Interviewer: The target is a Crp/Fnr family transcriptional regulator from Sphingobacteriaceae, possibly just one domain of it: MPLSNKYIVAIQHKILEIYPGEVLDYYLLENNTPVISQNSLLSFLGVYTGGSEKVFFPEEKKMISFQTDSGTIEVGIPAEMLPLICVGFADFGISNMHYKGISENAFRLLISLSLSGLSSLIDETKAEE

The starting binder is a nanobody: EVQLVESGGGLVQPGGSLRLSCAASGRTFELYTMAWFRQAPGQEREFVAGISSSGDDTLYADSVRGRFTNSRDNSKNTLYLQMNSLRAEDTAVYYCAAKFFLLKGSVRGEEGYHYWGQGTLVTVSS

Here is the predicted structure of the unmutated complex.
Amino acid sequence: MPLSNKYIVAIQHKILEIYPGEVLDYYLLENNTPVISQNSLLSFLGVYTGGSEKVFFPEEKKMISFQTDSGTIEVGIPAEMLPLICVGFADFGISNMHYKGISENAFRLLISLSLSGLSSLIDETKAEE
Amino acid sequence: EVQLVESGGGLVQPGGSLRLSCAASGRTFELYTMAWFRQAPGQEREFVAGISSSGDDTLYADSVRGRFTNSRDNSKNTLYLQMNSLRAEDTAVYYCAAKFFLLKGSVRGEEGYHYWGQGTLVTVSS
């Protein structure tokens, strides 16, 4: 982590297409931490934030404020947490009928991640031959 | 699904101490911002203490700051409230509440919390 910088900087930006037209913004930070944009994840899941953006715990260890390649400040979530986050949102939507669509989108994301993981494992096996 | 169960309430004299526990079900406890709220008879439910999903940051109502300590143990799925120097005005039903850490919104507002326990009664009386 850069000690002298106000915000850690993204050194790579990719748009991950999960389903046709449905994307997540991926960033690689300068400390080699891969993150998913919080806003892109909430948008994918259909989470409405209502315009209140104040978060009392700005130093949540699971969330990283960083400077994007375009110079804006965004909040990222470590990409490795995405499956657990999907489980949490799926459980949240099941428990609250007003958020049923969020649960469905969380399951869709989890399925896509699982299929991508399986596909990568298959490709790795073929490369060894 | 998260289910929350409070315990540790009881009758205590002014100046005494109690420790409340909130046991949470489920495998995603570490993803939740947690809080304690309380409701005295005839009053609106009010914020007491909040704690980040990691447990590293805490926030207190002015009326309890310095007397109450909010903590959590994510390995045991448990939230704690240590209440010291108790006063008669601390008499209330105490509730634990959870909200998914990724959802934006105020930690102090009860409207941001989606899971609630049934409460545990604390009575401070001589």
């Amino acid at each position: 982590m850069p000690l002298s910088n106000k915000y850690i900087v993204a050194i790579q930006h990719k748009i991950l297409e999960i389903y046709p037209g449905e994307v997540l913004d991926y960033y690689l930070l300068e400390n080699n931490t891969p993150v998913i944009s919080q806003n892109s994840l909430l948008s994918f899941l259909g989470v409405y934030t209502g315009g209140s953006e104040k978060v009392f715990f700005p130093e949540e260890k699971k969330m990283i404020s960083f400077q994007t390649d375009s110079g804006t400040i965004e909040v990222g979530i470590p990409a490795e947490m995405l499956p657990l986050i999907c489980v949490g949102f799926a459980d949240f939507g099941i428990s609250n009928m007003h958020y049923k669509g969020i649960s469905e989108n969380a399951f869709r994301l989890l399925i896509s991640l699982s299929l991508s993981g399986l596909s990568s494992l298959i490709d790795e096996t073929k490369a060894e031959e | 699904e998260v289910q929350l169960v409070e315990s540790g309430g009881g009758l205590v004299q002014p100046g005494g101490s109690l420790r409340l526990s909130c046991a949470a079900s489920g495998r995603t406890f570490e993803l939740y911002t947690m809080a304690w709220f309380r409701q005295a008879p005839g009053q609106e439910r009010e914020f007491v203490a909040g704690i980040s999903s990691s447990g590293d940051d805490t926030l207190y109502a002015d009326s309890v700051r310095g007397r109450f300590t909010n903590s959590r143990d994510n390995s045991k799925n448990t939230l704690y409230l240590q209440m010291n120097s108790l006063r008669a005005e601390d008499t209330a039903v105490y509730y634990c509440a959870a909200k998914f850490f990724l959802l934006k919104g105020s930690v102090r507002g009860e409207e941001g919390y989606h899971y609630w326990g049934q409460g545990t009664l604390v009575t401070v009386s001589s």

Where do they meet?

Designer: The binder's CDR3 lies against hydrophobic helix residues of the target, including Ile85, Phe89 and Phe92. CDR2 meets a target loop carrying Phe57, Glu59, Glu60, Lys61 and Lys62, while CDR1 sits near the target's Lys62, Leu84 and Gly88. All structures and binding outcomes here come from computation, not measurement. Numbering is sequential along each chain, and each step is compared with the reference, the best design so far.

Interviewer: We begin in CDR1, with leucine 31 to arginine.

Designer: Leu31 rests against the target's Lys62 and Leu84. The mutant is predicted to bind worse, and it has no reliable pose. Arginine probably fits poorly because it brings positive charge beside a lysine and a hydrophobic side chain.

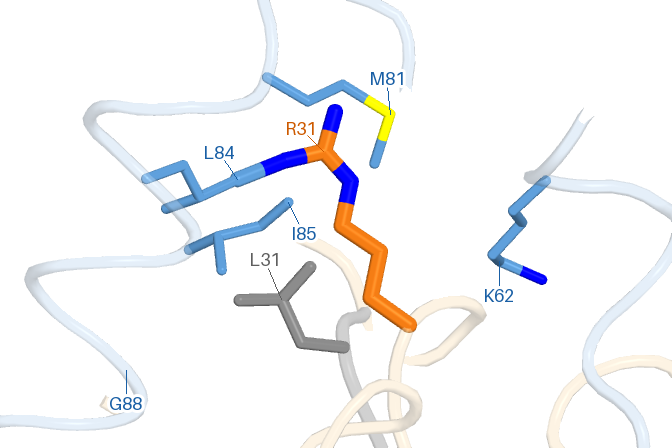
Leucine 31 to arginine near the target's Lys62, Leu84 and Ile85, with the old side chain gray, the new one orange and target residues blue. The close-ups each come from a single predicted structure, whose polar contacts are dashed; the text goes by what most predictions agree on, which may be fewer bonds.

Interviewer: What about glutamate 30 to glycine?

Designer: The backbone of Glu30 hydrogen-bonds to the target's Lys62. Predicted binding is weaker, and the placement becomes uncertain. Glycine could make that bond too, so the cost may be a looser loop or the lost negative charge.

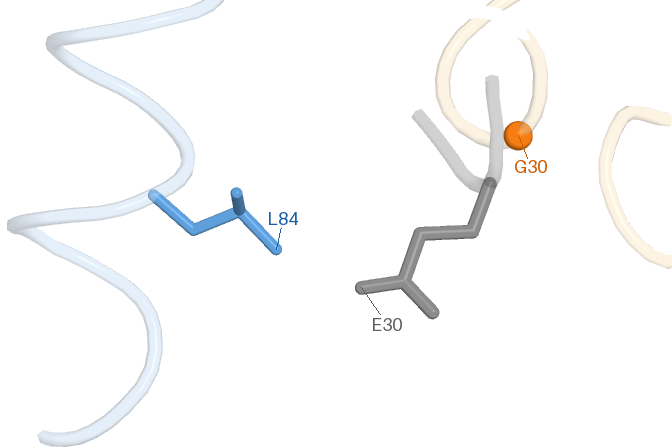
Glutamate 30 to glycine, with the target's Leu84.

Interviewer: And arginine 27 to glycine?

Designer: Arg27 only grazes the target's Val87. The modelled interface deteriorates, leaving no dependable pose. So faint a contact doesn't explain that, though glycine may unsettle CDR1.

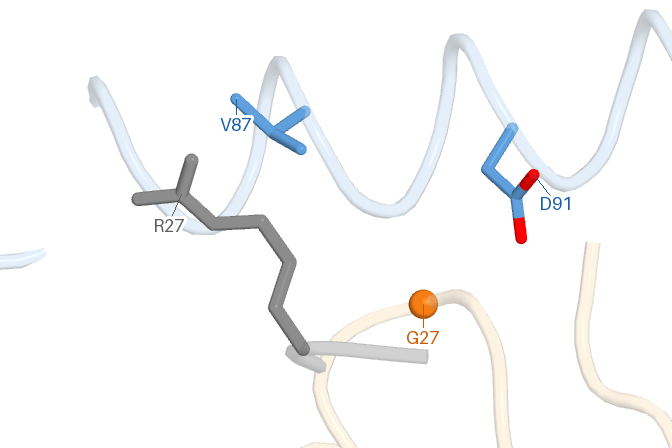
Arginine 27 to glycine, overlaid on the reference pose beside the target's Val87 and Asp91.

Interviewer: Suppose we change glutamate 30 to aspartate.

Designer: Again the contact at stake is the backbone bond to the target's Lys62. Predicted binding is about the same, so the starting design remains the reference. Asp30 keeps the bond, although the binder's Lys104 loses contact with the target's Val55. A shorter acid seems to serve where glycine does not.

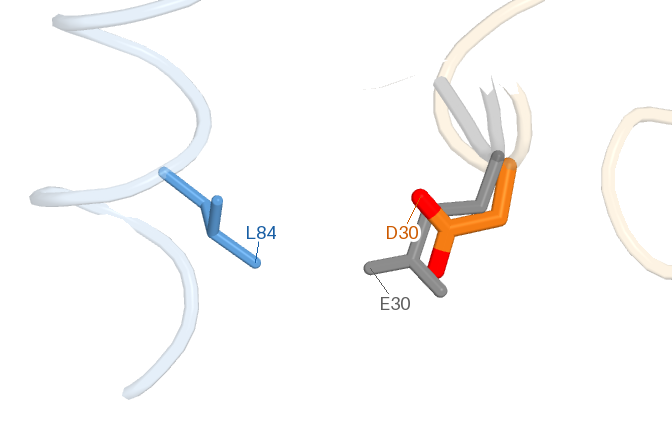
Glutamate 30 to aspartate, with the target's Leu84.

Interviewer: In CDR3, how do phenylalanine 101 to tyrosine and tyrosine 115 to histidine fare together?

Designer: Phe101 lies against the target's Lys62, Met63 and Ile85, and Tyr115 against its Phe92 and Ser95. The pair is predicted to bind better and becomes the reference. Tyr101 trades Ile85 for Glu59 and hydrogen-bonds to the backbone of Lys62, while His115 only brushes its neighbors. The binder's Ser53 also switches its bonds from the target's Glu60 to Glu59. A ring that both packs and bonds is a plausible source of the gain, but neither mutation is tested alone.

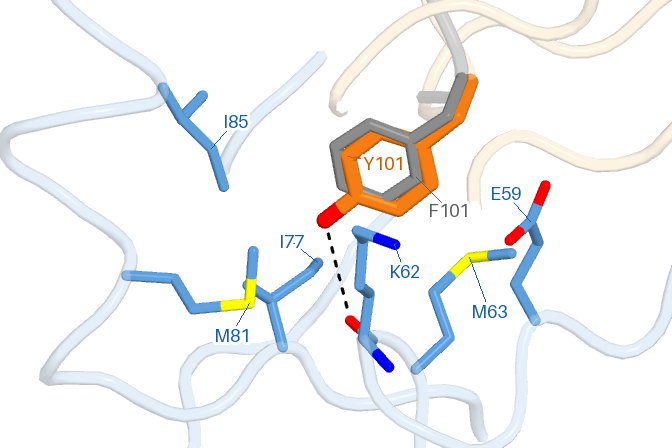
Phenylalanine 101 to tyrosine, with the target's Glu59, Lys62, Met63 and Ile85.

Interviewer: What happens with lysine 104 to alanine?

Designer: Lys104 hydrogen-bonds to the target's Asn39 and leans on its Leu42 and Thr49. The mutation is computed to be unfavorable, with no trustworthy pose. Alanine has neither the reach nor the polar tip for those contacts, which probably matter in this reference.

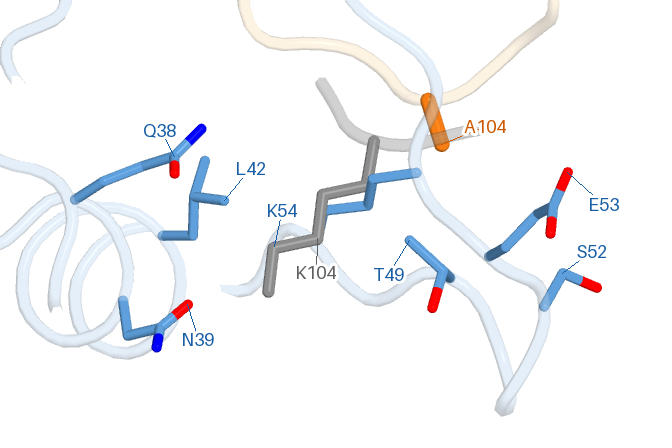
Lysine 104 to alanine, with the target's Asn39, Leu42 and Thr49.

Interviewer: Take threonine 28 to glycine, tyrosine 32 to phenylalanine, serine 53 to arginine and glycine 105 to leucine.

Designer: On the target, Thr28 touches Val87 and Gly88, Tyr32 touches Phe92, Ser53 hydrogen-bonds to Glu59 and Lys62, and Gly105 skims Glu53. Predicted binding is much weaker, and the binder finds no settled position. A long arginine may disrupt the serine's close bonding, but any of these mutations could contribute.

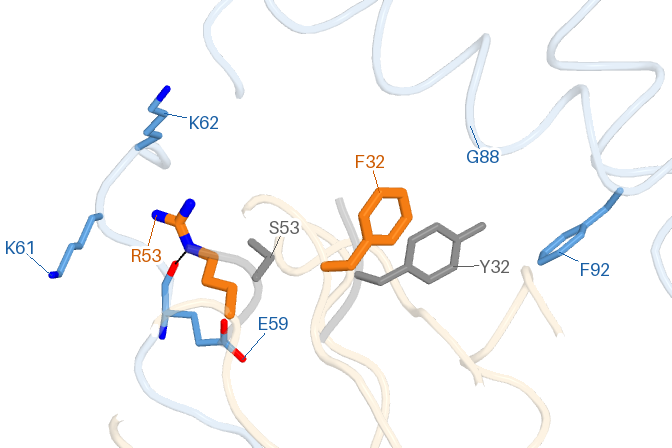
Serine 53 to arginine and tyrosine 32 to phenylalanine, with the target's Glu59, Lys62 and Phe92.

Interviewer: How about glycine 50 to alanine with serine 54 to arginine?

Designer: Both make only light contact, Gly50 with the target's Phe57 and Ser54 with its Glu59 and Lys62. This variant is predicted to bind far worse, and its pose is unreliable. Added bulk or positive charge near Lys62 could be responsible; the pairing doesn't separate them.

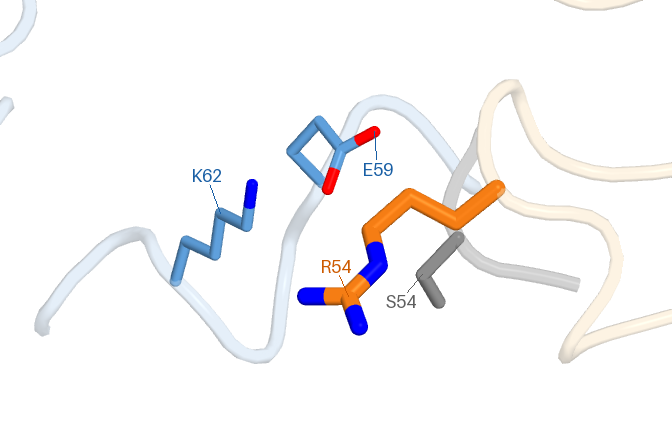
Serine 54 to arginine, with the target's Glu59 and Lys62.

Interviewer: Consider isoleucine 51 to aspartate, serine 53 to glutamate, aspartate 56 to asparagine and serine 106 to arginine.

Designer: Ile51 grazes the target's Phe57, and Ser106 its Glu53. Ser53 bonds to the target's Glu59 and Lys62, and Asp56 forms a salt bridge with its Lys61. The modelled interface deteriorates sharply, and no clear pose emerges. Glutamate would put like charge beside Glu59, and neutral asparagine cannot form a salt bridge, though both are only suspects.

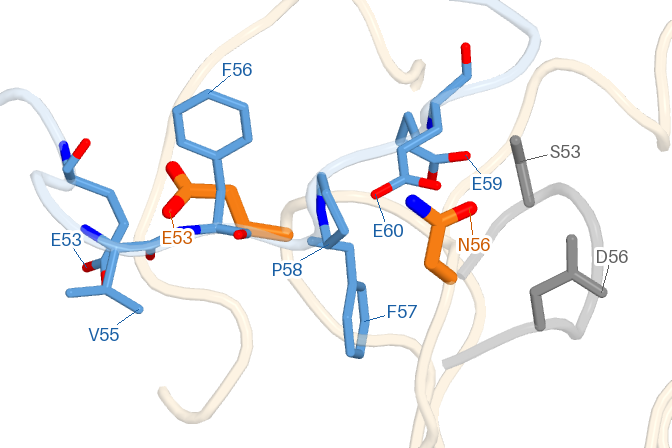
Serine 53 to glutamate and aspartate 56 to asparagine, overlaid on the reference pose near the target's Phe57, Glu59 and Glu60.

Interviewer: What of tyrosine 32 to histidine, glycine 50 to serine, tyrosine 101 to glutamate and serine 106 to threonine?

Designer: Tyr32 meets the target's Phe92, while Gly50 and Ser106 just reach its Phe57 and Glu53. Tyr101 packs among the target's Glu59, Lys62 and Met63 and bonds to the Lys62 backbone. The set is computed to be strongly unfavorable, without a credible pose. Replacing that ring with an acid near Glu59 looks costly, but the other mutations may share the blame.

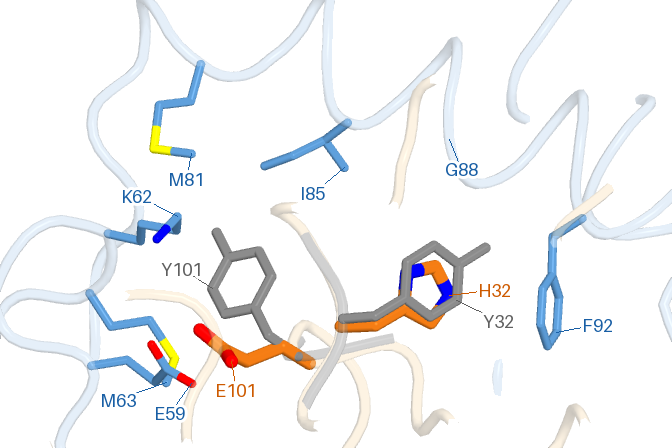
Tyrosine 101 to glutamate and tyrosine 32 to histidine, overlaid on the reference pose with the target's Glu59, Lys62, Met63 and Phe92.

Interviewer: And threonine 28 to asparagine, tyrosine 32 to tryptophan, serine 52 to glycine and glycine 105 to glutamate?

Designer: Their target partners are Val87 and Gly88 for Thr28, Phe92 for Tyr32, Phe57 for Ser52 and, faintly, Glu53 for Gly105. Predicted binding is far weaker, with the placement in doubt. Crowding by tryptophan, lost packing on Phe57 or repulsion from Glu53 could each play a part.

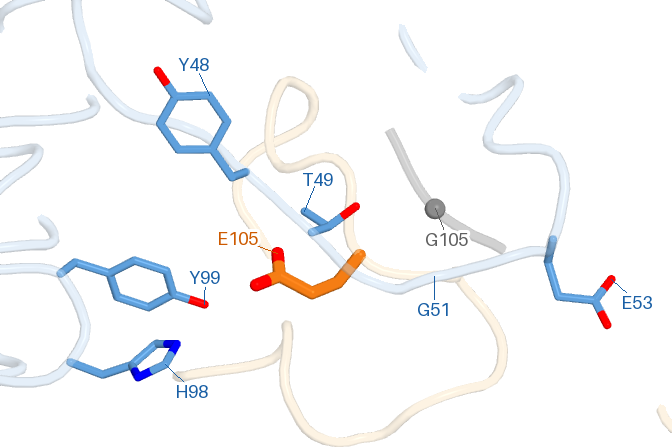
Glycine 105 to glutamate, with the target's Thr49, Glu53 and Tyr99.

Interviewer: What does phenylalanine 100 to leucine do?

Designer: Phe100 sits on the target's Ile85, Gly88 and Phe89. With leucine the modelled interface improves, and this is the new reference. Leu100 keeps Gly88 and Phe89 and exchanges Ile85 for Phe92, which the binder's Leu103 now contacts too. Meanwhile the binder's Asp56 loses its salt bridge, and Leu102 and Lys104 lose their hydrogen bonds to the target's Gln38 and Asn39. A smaller hydrophobic side chain apparently fits the helix well enough to outweigh those losses.

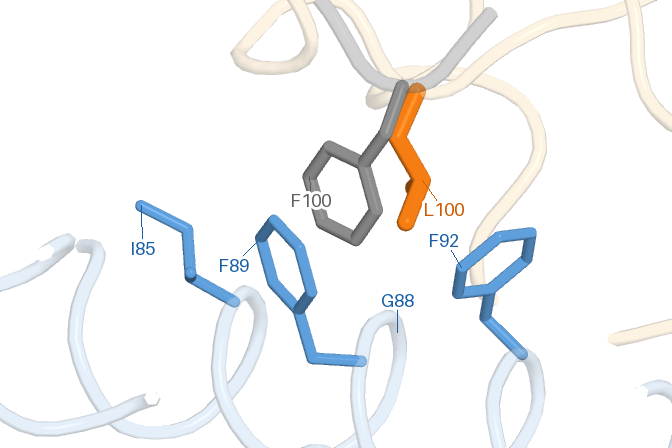
Phenylalanine 100 to leucine, with the target's Ile85, Gly88, Phe89 and Phe92.

Interviewer: Back in CDR2, what about isoleucine 51 to lysine?

Designer: Ile51 has only its glancing contact with the target's Phe57. Predicted binding is stronger, so the mutation joins the reference. Lys51 is just as peripheral, and its own contact doesn't explain the gain. The effect may be indirect, since the binder's Tyr101 now reaches the target's Met81, and Leu102 its Met63.

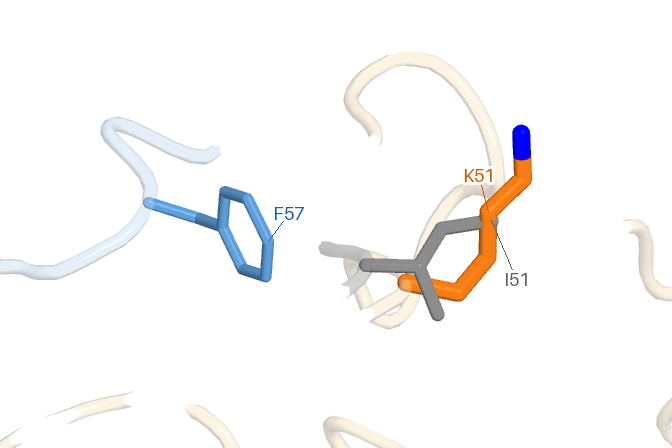
Isoleucine 51 to lysine, with the target's Phe57.

Interviewer: How does threonine 28 to glutamine go with leucine 102 to glutamine?

Designer: Thr28 lies on the target's Val87 and Gly88, and Leu102 nestles among its Gln38, Met63, Ile85 and Phe89. The variant is predicted to bind much worse and cannot be placed with confidence. A polar amide probably suits that largely hydrophobic pocket poorly, although position 28 may matter too.

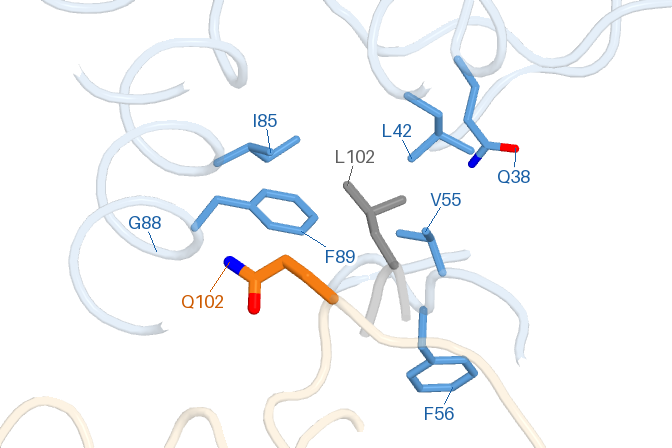
Leucine 102 to glutamine, with the target's Gln38, Ile85 and Phe89.

Interviewer: Now aspartate 57 to serine, lysine 104 to alanine, serine 106 to asparagine and histidine 115 to tyrosine.

Designer: The binder's Asp57 rests on the target's Phe57 and Pro58. The others make only marginal target contacts: Lys104 with Gln38 and Thr49, Ser106 with Val55, and His115 with Phe92. The combination is computed to be favorable and becomes the reference.

Ser57 lies against the target's Phe57 and Glu59 and bonds to the backbone of its Pro58. Ala104 settles on the target's Lys54 and Phe56, the restored Tyr115 packs against its Phe92, and Asn106 has no lasting contact. The binder's Ser53 returns to the target's Glu60. Removing an acid near Glu59 may help, though no mutation is isolated. Ala104, unfavorable earlier, may be acceptable because the lysine has already lost its bond to Asn39.

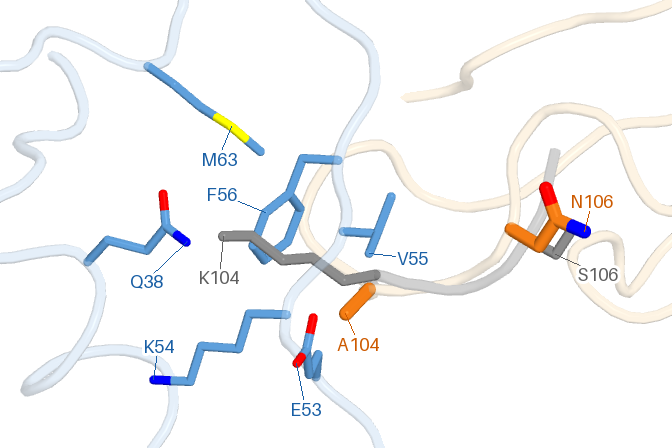
Lysine 104 to alanine and serine 106 to asparagine, with the target's Lys54, Val55 and Phe56.

Interviewer: Take glutamate 30 to tyrosine, serine 54 to glycine, leucine 100 to serine and leucine 103 to arginine.

Designer: Glu30 has its backbone bond to the target's Lys62 and touches its Leu84, while Ser54 skims the target loop from Glu60 to Lys62. Both leucines cover the target's Phe89 and Phe92, with Leu100 also on Gly88. The modelled interface deteriorates badly, and no convincing pose remains. Polar and charged groups on that aromatic patch are a likely cause, though the other mutations cannot be excluded.

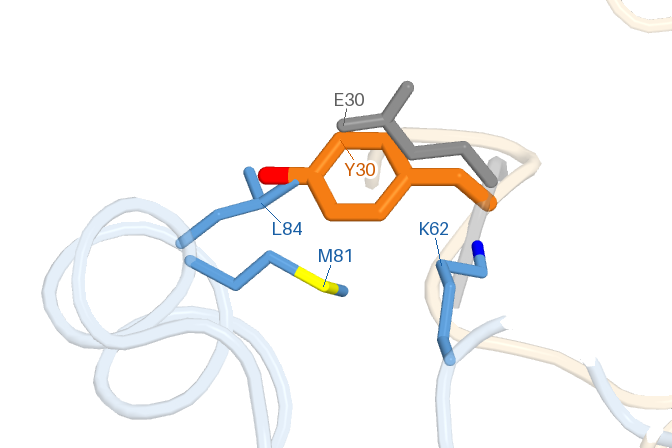
Glutamate 30 to tyrosine, overlaid on the reference pose with the target's Lys62, Met81 and Leu84.

Interviewer: Which design comes out best overall?

Designer: The one carrying Lys51, Ser57, Leu100, Tyr101, Ala104 and Asn106. It is predicted to bind far better than the start, and its interface is modelled with confidence.

Its sequence is: EVQLVESGGGLVQPGGSLRLSCAASGRTFELYTMAWFRQAPGQEREFVAGKSSSGDSTLYADSVRGRFTNSRDNSKNTLYLQMNSLRAEDTAVYYCAAKLYLLAGNVRGEEGYHYWGQGTLVTVSS

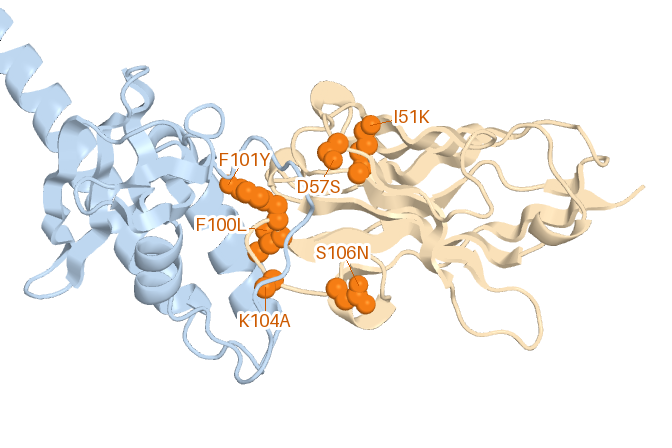
The final complex, with the target pale blue, the binder pale orange and side chains that differ from the start as orange spheres.

Interviewer: What does this target want from a binder?

Designer: The predictions favor hydrophobic cover of its helical patch around Leu84, Ile85, Phe89 and Phe92, supplied by binder leucines at 31, 100, 102 and 103, with Tyr115 alongside. They favor an aromatic ring at 101, where tyrosine can also bond to the target's Lys62 backbone, and an acid at 30.

Against the target's loop, the best design uses small polar side chains: Ser52 on Phe57, Ser53 bonding to Glu60 and Ser57 to the Pro58 backbone, with Asp56 pairing with Lys61. Lysine is favored over isoleucine at 51, perhaps indirectly, while the choice at 104 seems to depend on the surrounding contacts.

The predictions argue against arginine at 31 and glycine at 27 or 30. Less firmly, because those mutations come in groups, they discourage bulky charged residues at 53 and 54, and polar or charged replacements for the packing residues from 100 to 103.